Scientist: The target is ferrous iron transport protein A from Flavobacterium.

Its sequence is: MSEYNASILKKGQSAQITDINIDEIPLKLIEMGCLPGNDIELIQIAPMGDPLFFNVNDSKVAIRKKTASAIYINQESIK

The starting minibinder is: EEYENYGAYVRKIKEGVELEAMILVDEPYPLGTYIFPRDKKTKESDYLYSKEEKVKNKKELEEKIKEFLKKFEEINKKLQ

A model of the two together, with the target as the first chain:
């Protein structure tokens, strides 16, 4: 659901992406694999809580928390 | 678009431990630059460098990124 998104992950957790809000996601993130069916892992949180640093398809990327909230995940896939 | 996400740089320090440099560029705002080691086994990391700053234009942005990457390589060299 929309309340389950990449921004709620804790450091070291990963989850499977179920959907993205295309209007909120830069094309570059889509090209790197921020797409339904792929895994996303939270690597680290910036000192001020934003941005978040993710691993997506073996690529490391910094994503603002607001942008991460537009990457929806399967709650049951969180591990 | 060409300001957006200069990406991540990774260097191996030792088995299971990497030094990571992360760059975030938001329009029209700040440049975020961060360096931290990451222990893949423990998932523990502390920041060795963390800065967010406002840049005026693309030229200043490029200069700041060059300075950051030089700092990254200096830190990596010391940790080798």
């Amino acid at each position: 659901m929309s309340e389950y998104n990449a921004s709620i992950l804790k450091k070291g957790q990963s989850a499977q992406i179920t959907d993205i809000n295309i209007d909120e996601i830069p094309l570059k993130l889509i090209e790197m694999g921020c797409l339904p069916g792929n895994d996303i892992e939270l690597i680290q949180i910036a000192p001020m809580g934003d941005p978040l640093f993710f691993n997506v398809n073996d690529s490391k990327v910094a994503i603002r928390k607001k942008t991460a909230s537009a990457i929806y995940i399967n709650q049951e896939s969180i591990k | 678009e060409e300001y957006e996400n200069y990406g991540a740089y990774v260097r191996k320090i030792k088995e299971g431990v990497e030094l990571e440099a992360m760059i975030l560029v938001d329009e029209p705002y700040p440049l975020g630059t961060y360096i931290f080691p990451r222990d893949k086994k423990t998932k523990e990391s502390d920041y060795l460098y963390s800065k967010e700053e406002k840049v005026k234009n693309k030229k200043e942005l490029e200069e700041k990124i060059k300075e950051f990457l030089k700092k990254f390589e200096e830190i990596n060299k010391k940790l080798q």

Where do they meet?

Colleague: The structures and outcomes here are all computed, with none measured in a laboratory. The binder lays its strands across the target's hydrophobic Ile43, Pro51, Phe53 and Ala62, which are bordered by the target's charged Glu41, Lys60 and Arg64.

Scientist: Take each mutant against the incumbent, the best binder so far. Does isoleucine in place of Glu20 compromise recognition of the target?

Colleague: No, predicted recognition improves, and this becomes the incumbent. Both side chains, on the binder's second strand, rest against target Lys60, but isoleucine may better suit the lysine's hydrocarbon stem. Binder Phe36 also gains contact with target Phe53, and the backbone of binder Ser45 gains a hydrogen bond to target Gln44.

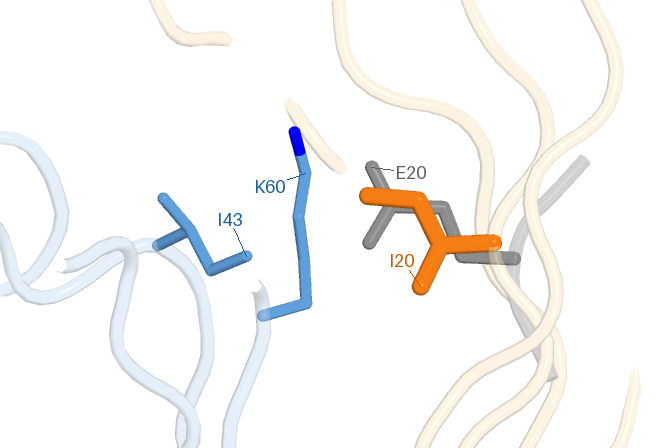
Isoleucine (orange) in place of Glu20 (gray), with target Ile43 and Lys60 (blue). Only one of the repeated predictions is pictured each time, with dashes for its possible hydrogen bonds; a bond that most other predictions lack is treated as absent in the text.

Scientist: What happens to binding with tyrosine in place of Phe36?

Colleague: It likely drops sharply, so the incumbent stays. On the binder's third strand, Phe36 sits against target Ile43, Gln44 and Phe53. The mutant cannot be placed reliably, perhaps because that largely nonpolar patch cannot accommodate the added hydroxyl.

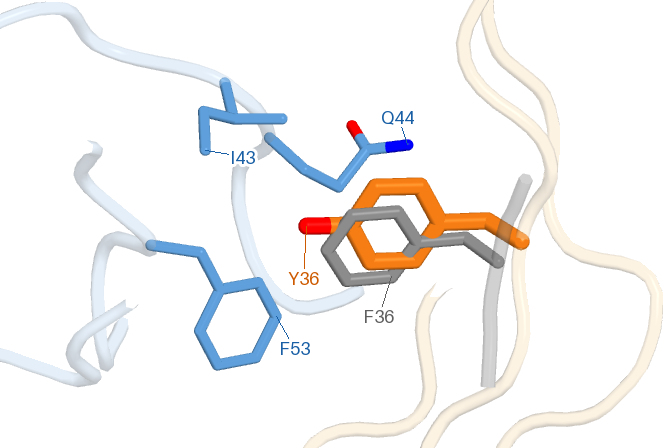
Tyrosine in place of Phe36, with target Ile43, Gln44 and Phe53.

Scientist: Rate tyrosine in place of Glu18, histidine in place of Phe36 and lysine in place of Arg38: helps, hurts, or neutral?

Colleague: Hurts badly, by prediction, and no dependable complex emerges. The changes disturb binder Phe36's packing along with the salt bridges from binder Glu18 to target Lys60 and binder Arg38 to target Glu41, so the blame cannot be assigned.

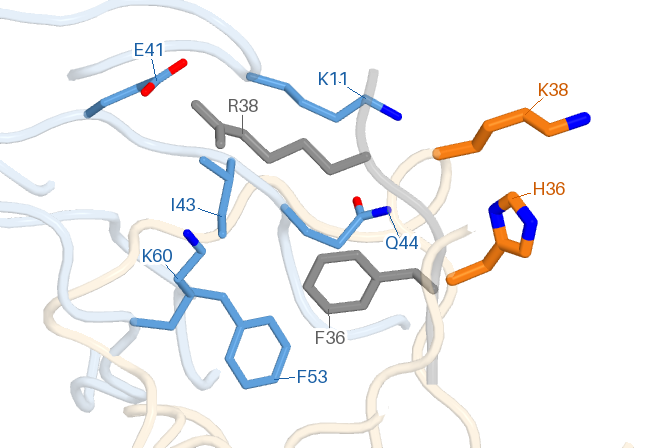
Lysine in place of Arg38 and histidine in place of Phe36, overlaid on the earlier pose near target Glu41, Ile43 and Phe53.

Scientist: Does leucine in place of Ala8 favour binding or disfavour it?

Colleague: Strongly disfavours it, the predictions say. This first-strand alanine lies against target Lys60. The mutant finds no convincing fit, suggesting little room for a larger side chain.

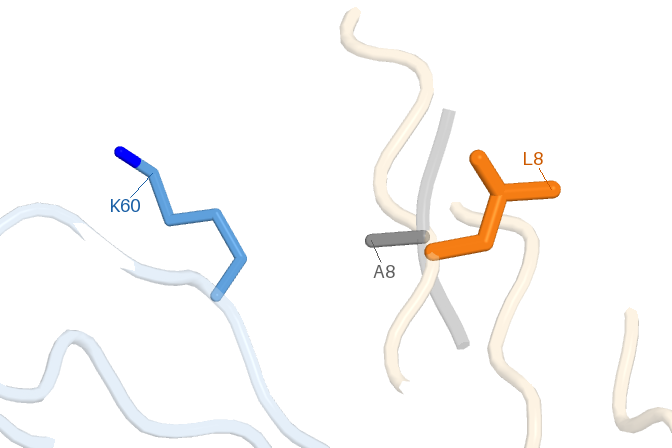
Leucine in place of Ala8, with target Lys60.

Scientist: Does aspartate in place of Met22 compromise recognition?

Colleague: Yes, predicted recognition suffers. From the second strand, methionine reaches target Phe53, Lys60, Val61 and Ala62, while aspartate keeps only Phe53. A short, charged group probably suits this greasy surface poorly. Binder Ser45 also loses its backbone hydrogen bond to target Gln44.

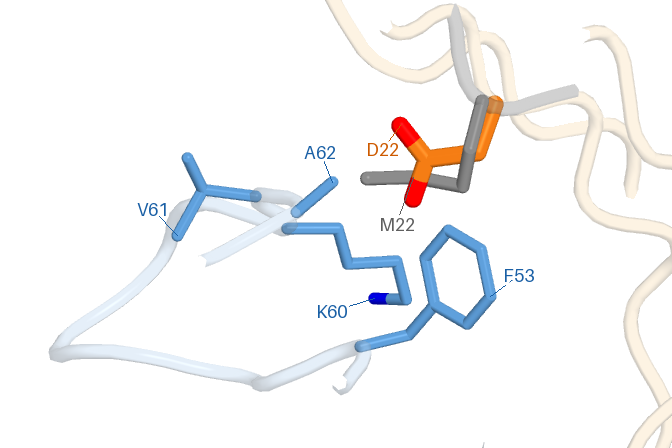
Aspartate in place of Met22, with target Phe53, Lys60, Val61 and Ala62.

Scientist: What happens to binding with asparagine in place of Asp46?

Colleague: It likely stays put, and the change is not kept. This loop aspartate only grazes target Gln44, and asparagine merely brushes target Lys11 and Gln44, so the charge seems to matter little.

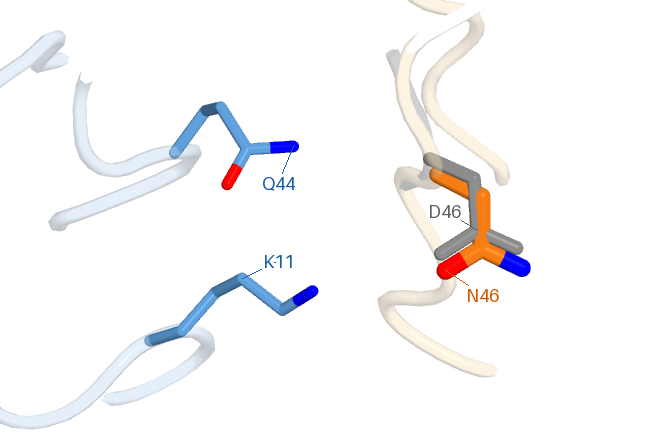
Asparagine in place of Asp46, with target Lys11 and Gln44.

Scientist: Rate tryptophan in place of Glu18: helps, hurts, or neutral?

Colleague: Hurts, as modelled. The second-strand glutamate pairs with target Lys60, whereas tryptophan finds no lasting partner. The salt bridge from binder Lys43 to target Glu41 also goes, so lost charge pairing is a plausible cause.

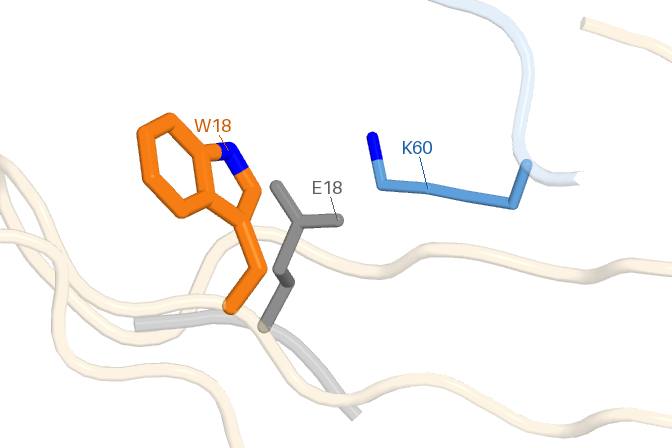
Tryptophan in place of Glu18, with target Lys60.

Scientist: Does leucine in place of Ser45 favour binding or disfavour it?

Colleague: Disfavours it, by prediction. This loop serine hydrogen-bonds to target Gln44 through both side chain and backbone. Leucine lacks the hydroxyl and keeps neither bond. Binder Phe36 also loses target Ile43, and binder Lys43 loses target Glu41, suggesting that the serine steadies this edge.

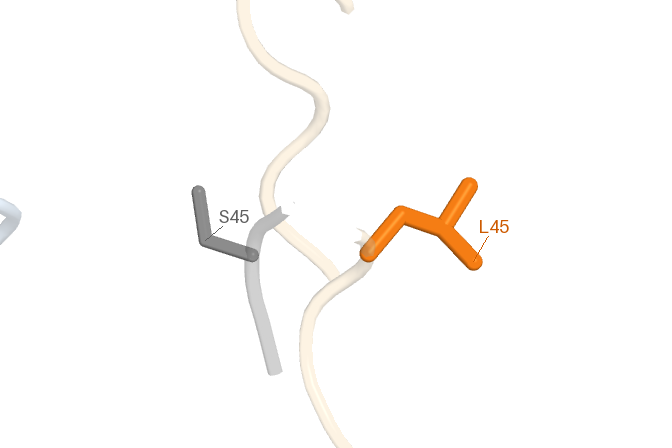
Leucine in place of Ser45, with the old binder overlaid on the new pose.

Scientist: Do threonine in place of Phe36, histidine in place of Arg38 and serine in place of Asp46 compromise recognition?

Colleague: Yes, predicted recognition is severely compromised, with no trustworthy docking. Losing the phenyl ring against target Phe53 and the arginine's charge beside target Glu41 could both matter, but their effects are not separated.

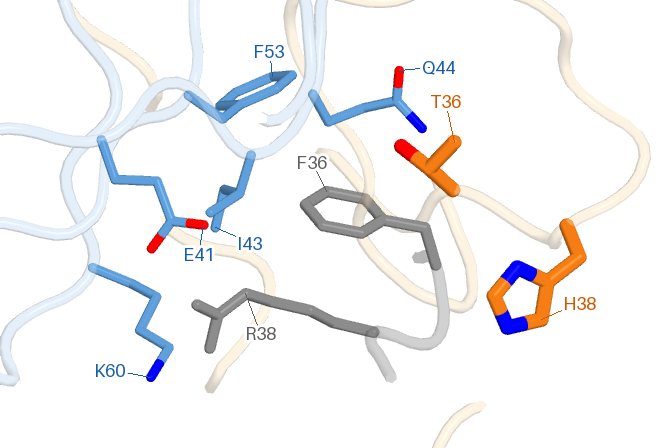
Histidine in place of Arg38 and threonine in place of Phe36, overlaid on the earlier pose near target Glu41, Ile43 and Phe53.

Scientist: What happens to binding with phenylalanine in place of Tyr6?

Colleague: It likely goes up, making a new incumbent. The first-strand tyrosine has no stable contact, while phenylalanine settles against target Val61 and Ala62. Dropping the hydroxyl presumably makes the ring easier to bury. Nearby, binder Tyr3 gains contact with target Arg64 as binder Leu24 loses it.

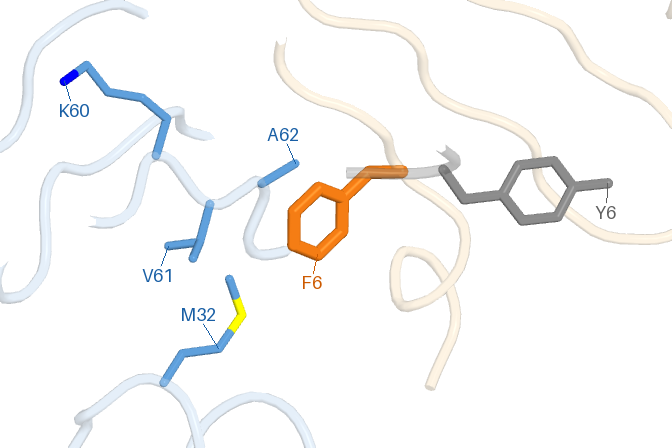
Phenylalanine in place of Tyr6, with target Met32, Val61 and Ala62.

Scientist: Rate tyrosine in place of Arg38: helps, hurts, or neutral?

Colleague: Helps greatly, as computed, and is carried forward. The third-strand arginine forms a salt bridge with target Glu41 and leans on target Ile43. Tyrosine hydrogen-bonds to that glutamate and lies against both residues, apparently matching their mix of polar and nonpolar surface. Binder Phe6 also gains packing with target Lys28 and Leu29, and a backbone hydrogen bond to that lysine.

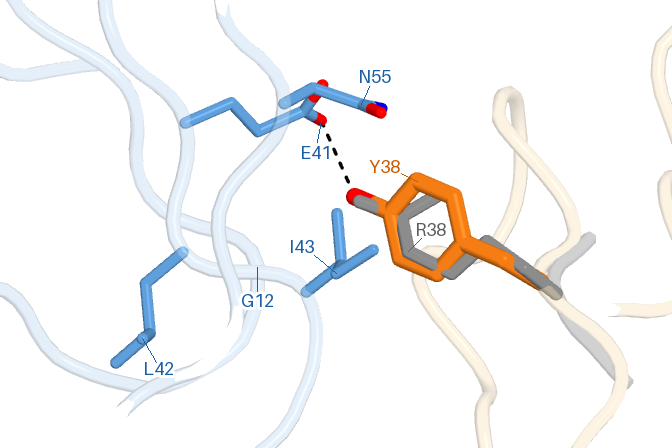
Tyrosine in place of Arg38, with target Glu41 and Ile43.

Scientist: Do asparagine in place of Glu2, leucine in place of Tyr3 and lysine in place of Asp46 favour binding or disfavour it?

Colleague: They favour predicted binding, and all join the incumbent. In the binder's opening loop, Glu2 only skims target Arg64, but asparagine meets target Pro26 and hydrogen-bonds to target Thr67. Leucine keeps the tyrosine's contact with target Arg64 and adds target Pro51 and Ala62. Binder Lys46 hardly reaches target Gln44. The opening loop seems the likelier source, though no change is isolated.

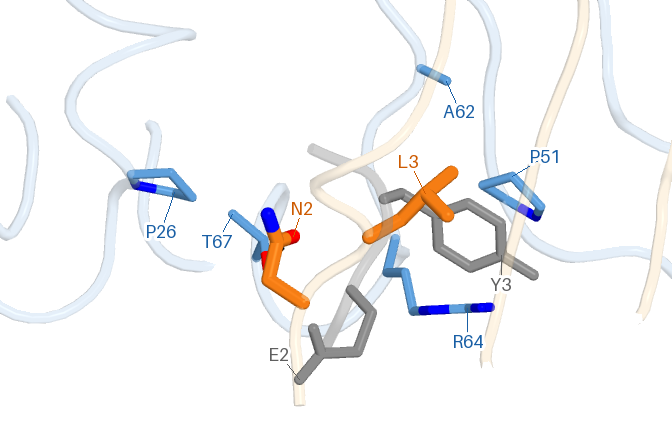
Leucine in place of Tyr3 and asparagine in place of Glu2, with target Pro26, Pro51, Ala62, Arg64 and Thr67.

Scientist: Does phenylalanine in place of Met22 compromise recognition?

Colleague: Yes, modelled recognition declines, so methionine stays. In this incumbent it touches only target Phe53, and the ring adds target Lys60, Val61 and Ala62. However, binder Phe6 loses target Val61, and binder Asn2 loses target Pro26 and Thr67. The rigid ring may gain its contacts by displacing other parts of the binder.

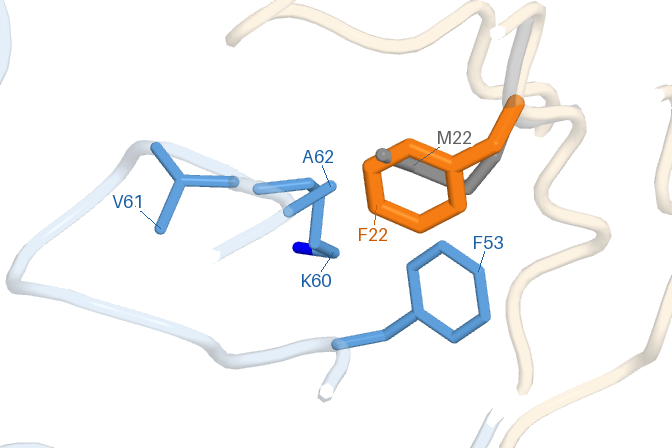
Phenylalanine in place of Met22, with target Phe53, Lys60, Val61 and Ala62.

Scientist: What happens to binding with phenylalanine in place of Glu4, arginine in place of Glu18 and leucine in place of Tyr47?

Colleague: It likely falls steeply. Binder position 4 goes from marginal contact to none. Arginine forfeits the salt bridge to target Lys60. Leucine, in a loop, still touches target Gln44 and Pro47 but lacks tyrosine's hydrogen bond to the backbone of target Ile45. Binder Asn2 also loses its partners. These polar losses may add up, though their shares are unknown.

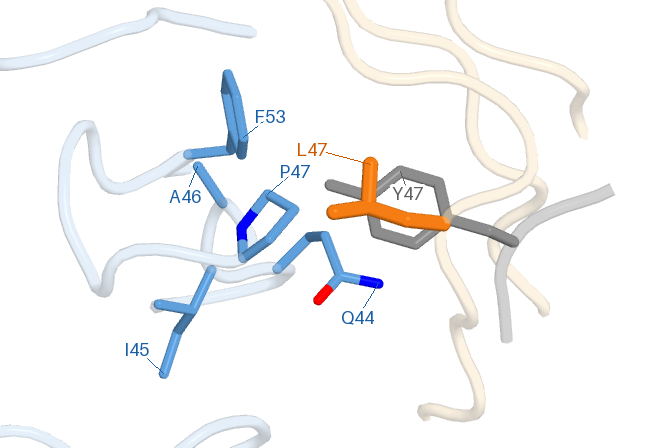
Leucine in place of Tyr47, with target Gln44, Ile45 and Pro47.

Scientist: Rate tyrosine in place of Asn5, phenylalanine in place of Met22 and phenylalanine in place of Tyr49: helps, hurts, or neutral?

Colleague: Hurts, in the predictions. Binder Tyr5, on the first strand, newly touches target Lys28, while position 49, on the fourth, stays out of contact. Binder Phe22 again reaches further as binder Asn2 lets go, and binder Phe6 loses target Leu29. That resembles the position 22 change alone.

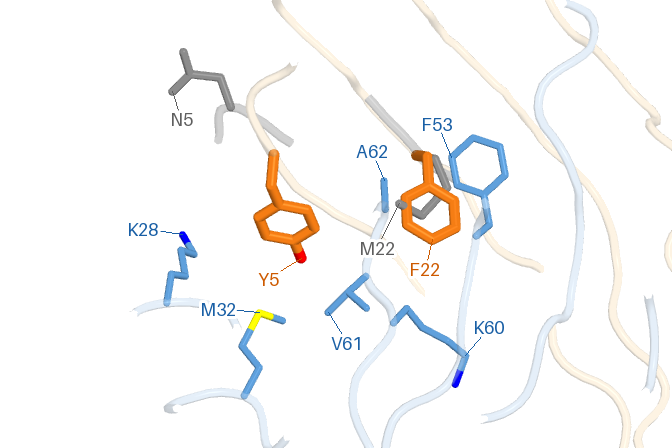
Phenylalanine in place of Met22 and tyrosine in place of Asn5, with target Lys28, Phe53 and Val61.

Scientist: Does lysine in place of Phe36 favour binding or disfavour it?

Colleague: Heavily disfavours it, as computed, leaving no credible bound arrangement. A flexible, charged chain is probably a poor substitute for a flat ring against target Ile43, Gln44 and Phe53.

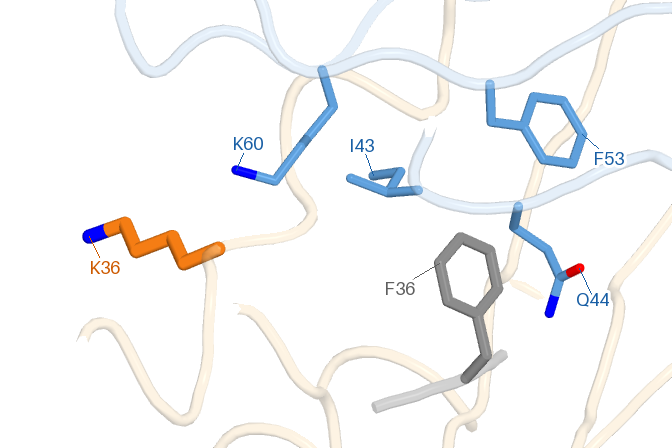
Lysine in place of Phe36, overlaid on the earlier pose near target Ile43, Gln44 and Phe53.

Scientist: Do phenylalanine in place of Met22, arginine in place of Pro30 and glutamate in place of Lys58 compromise recognition?

Colleague: Yes, recognition is predicted to weaken. Binder positions 30, on the third strand, and 58, in the helix, have no persistent target contact before or after. Binder Phe22 spreads as before, while binder Phe6 loses target Val61 and Ala62, suggesting that the rings compete for that surface.

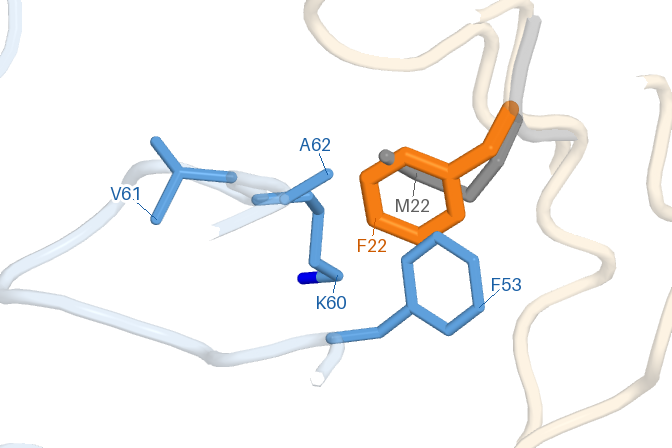
Phenylalanine in place of Met22, with target Phe53, Lys60, Val61 and Ala62.

Scientist: Which design comes out best?

Colleague: The one with asparagine in place of Glu2, leucine in place of Tyr3, phenylalanine in place of Tyr6, isoleucine in place of Glu20, tyrosine in place of Arg38 and lysine in place of Asp46. Its predicted binding is far better than the starting design's, and its interface is modelled with confidence.

Its sequence is: ENLENFGAYVRKIKEGVELIAMILVDEPYPLGTYIFPYDKKTKESKYLYSKEEKVKNKKELEEKIKEFLKKFEEINKKLQ

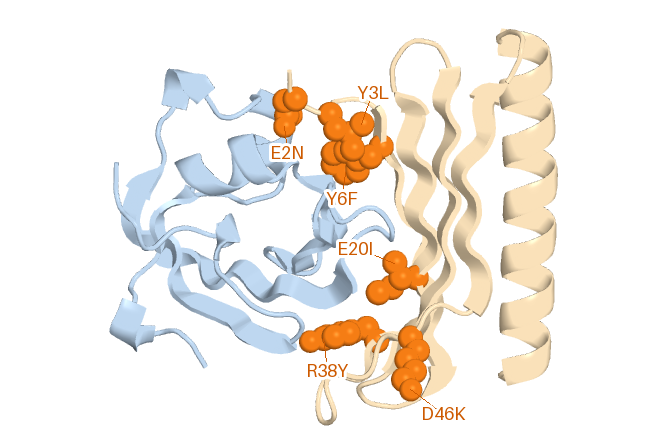
The final complex, with the target pale blue, the binder pale orange and side chains that differ from the start as orange spheres.

Scientist: So what does this target want from a binder?

Colleague: The predictions favour a closely fitted hydrophobic centre. That means binder Phe36 against target Ile43 and Phe53, binder Phe6 against target Leu29, Met32, Val61 and Ala62, and flexible binder Met22 against target Phe53. Around target Lys60, they favour the binder's small Ala8, nonpolar Ile20 and negatively charged Glu18.

At the edges they favour hydrogen bonds, from binder Tyr38 to target Glu41 and from binder Ser45 to target Gln44. Binder Asn2, Leu3 and Tyr47 also look useful, though that evidence comes from combined changes.

On the binder, they argue against a ring hydroxyl at 6 or 36, lysine at 36, bulk at 8, aspartate or phenylalanine at 22, and hydrophobic replacements for Glu18 or Ser45. A side chain that touches more of the target can still lower predicted binding when others lose their hold.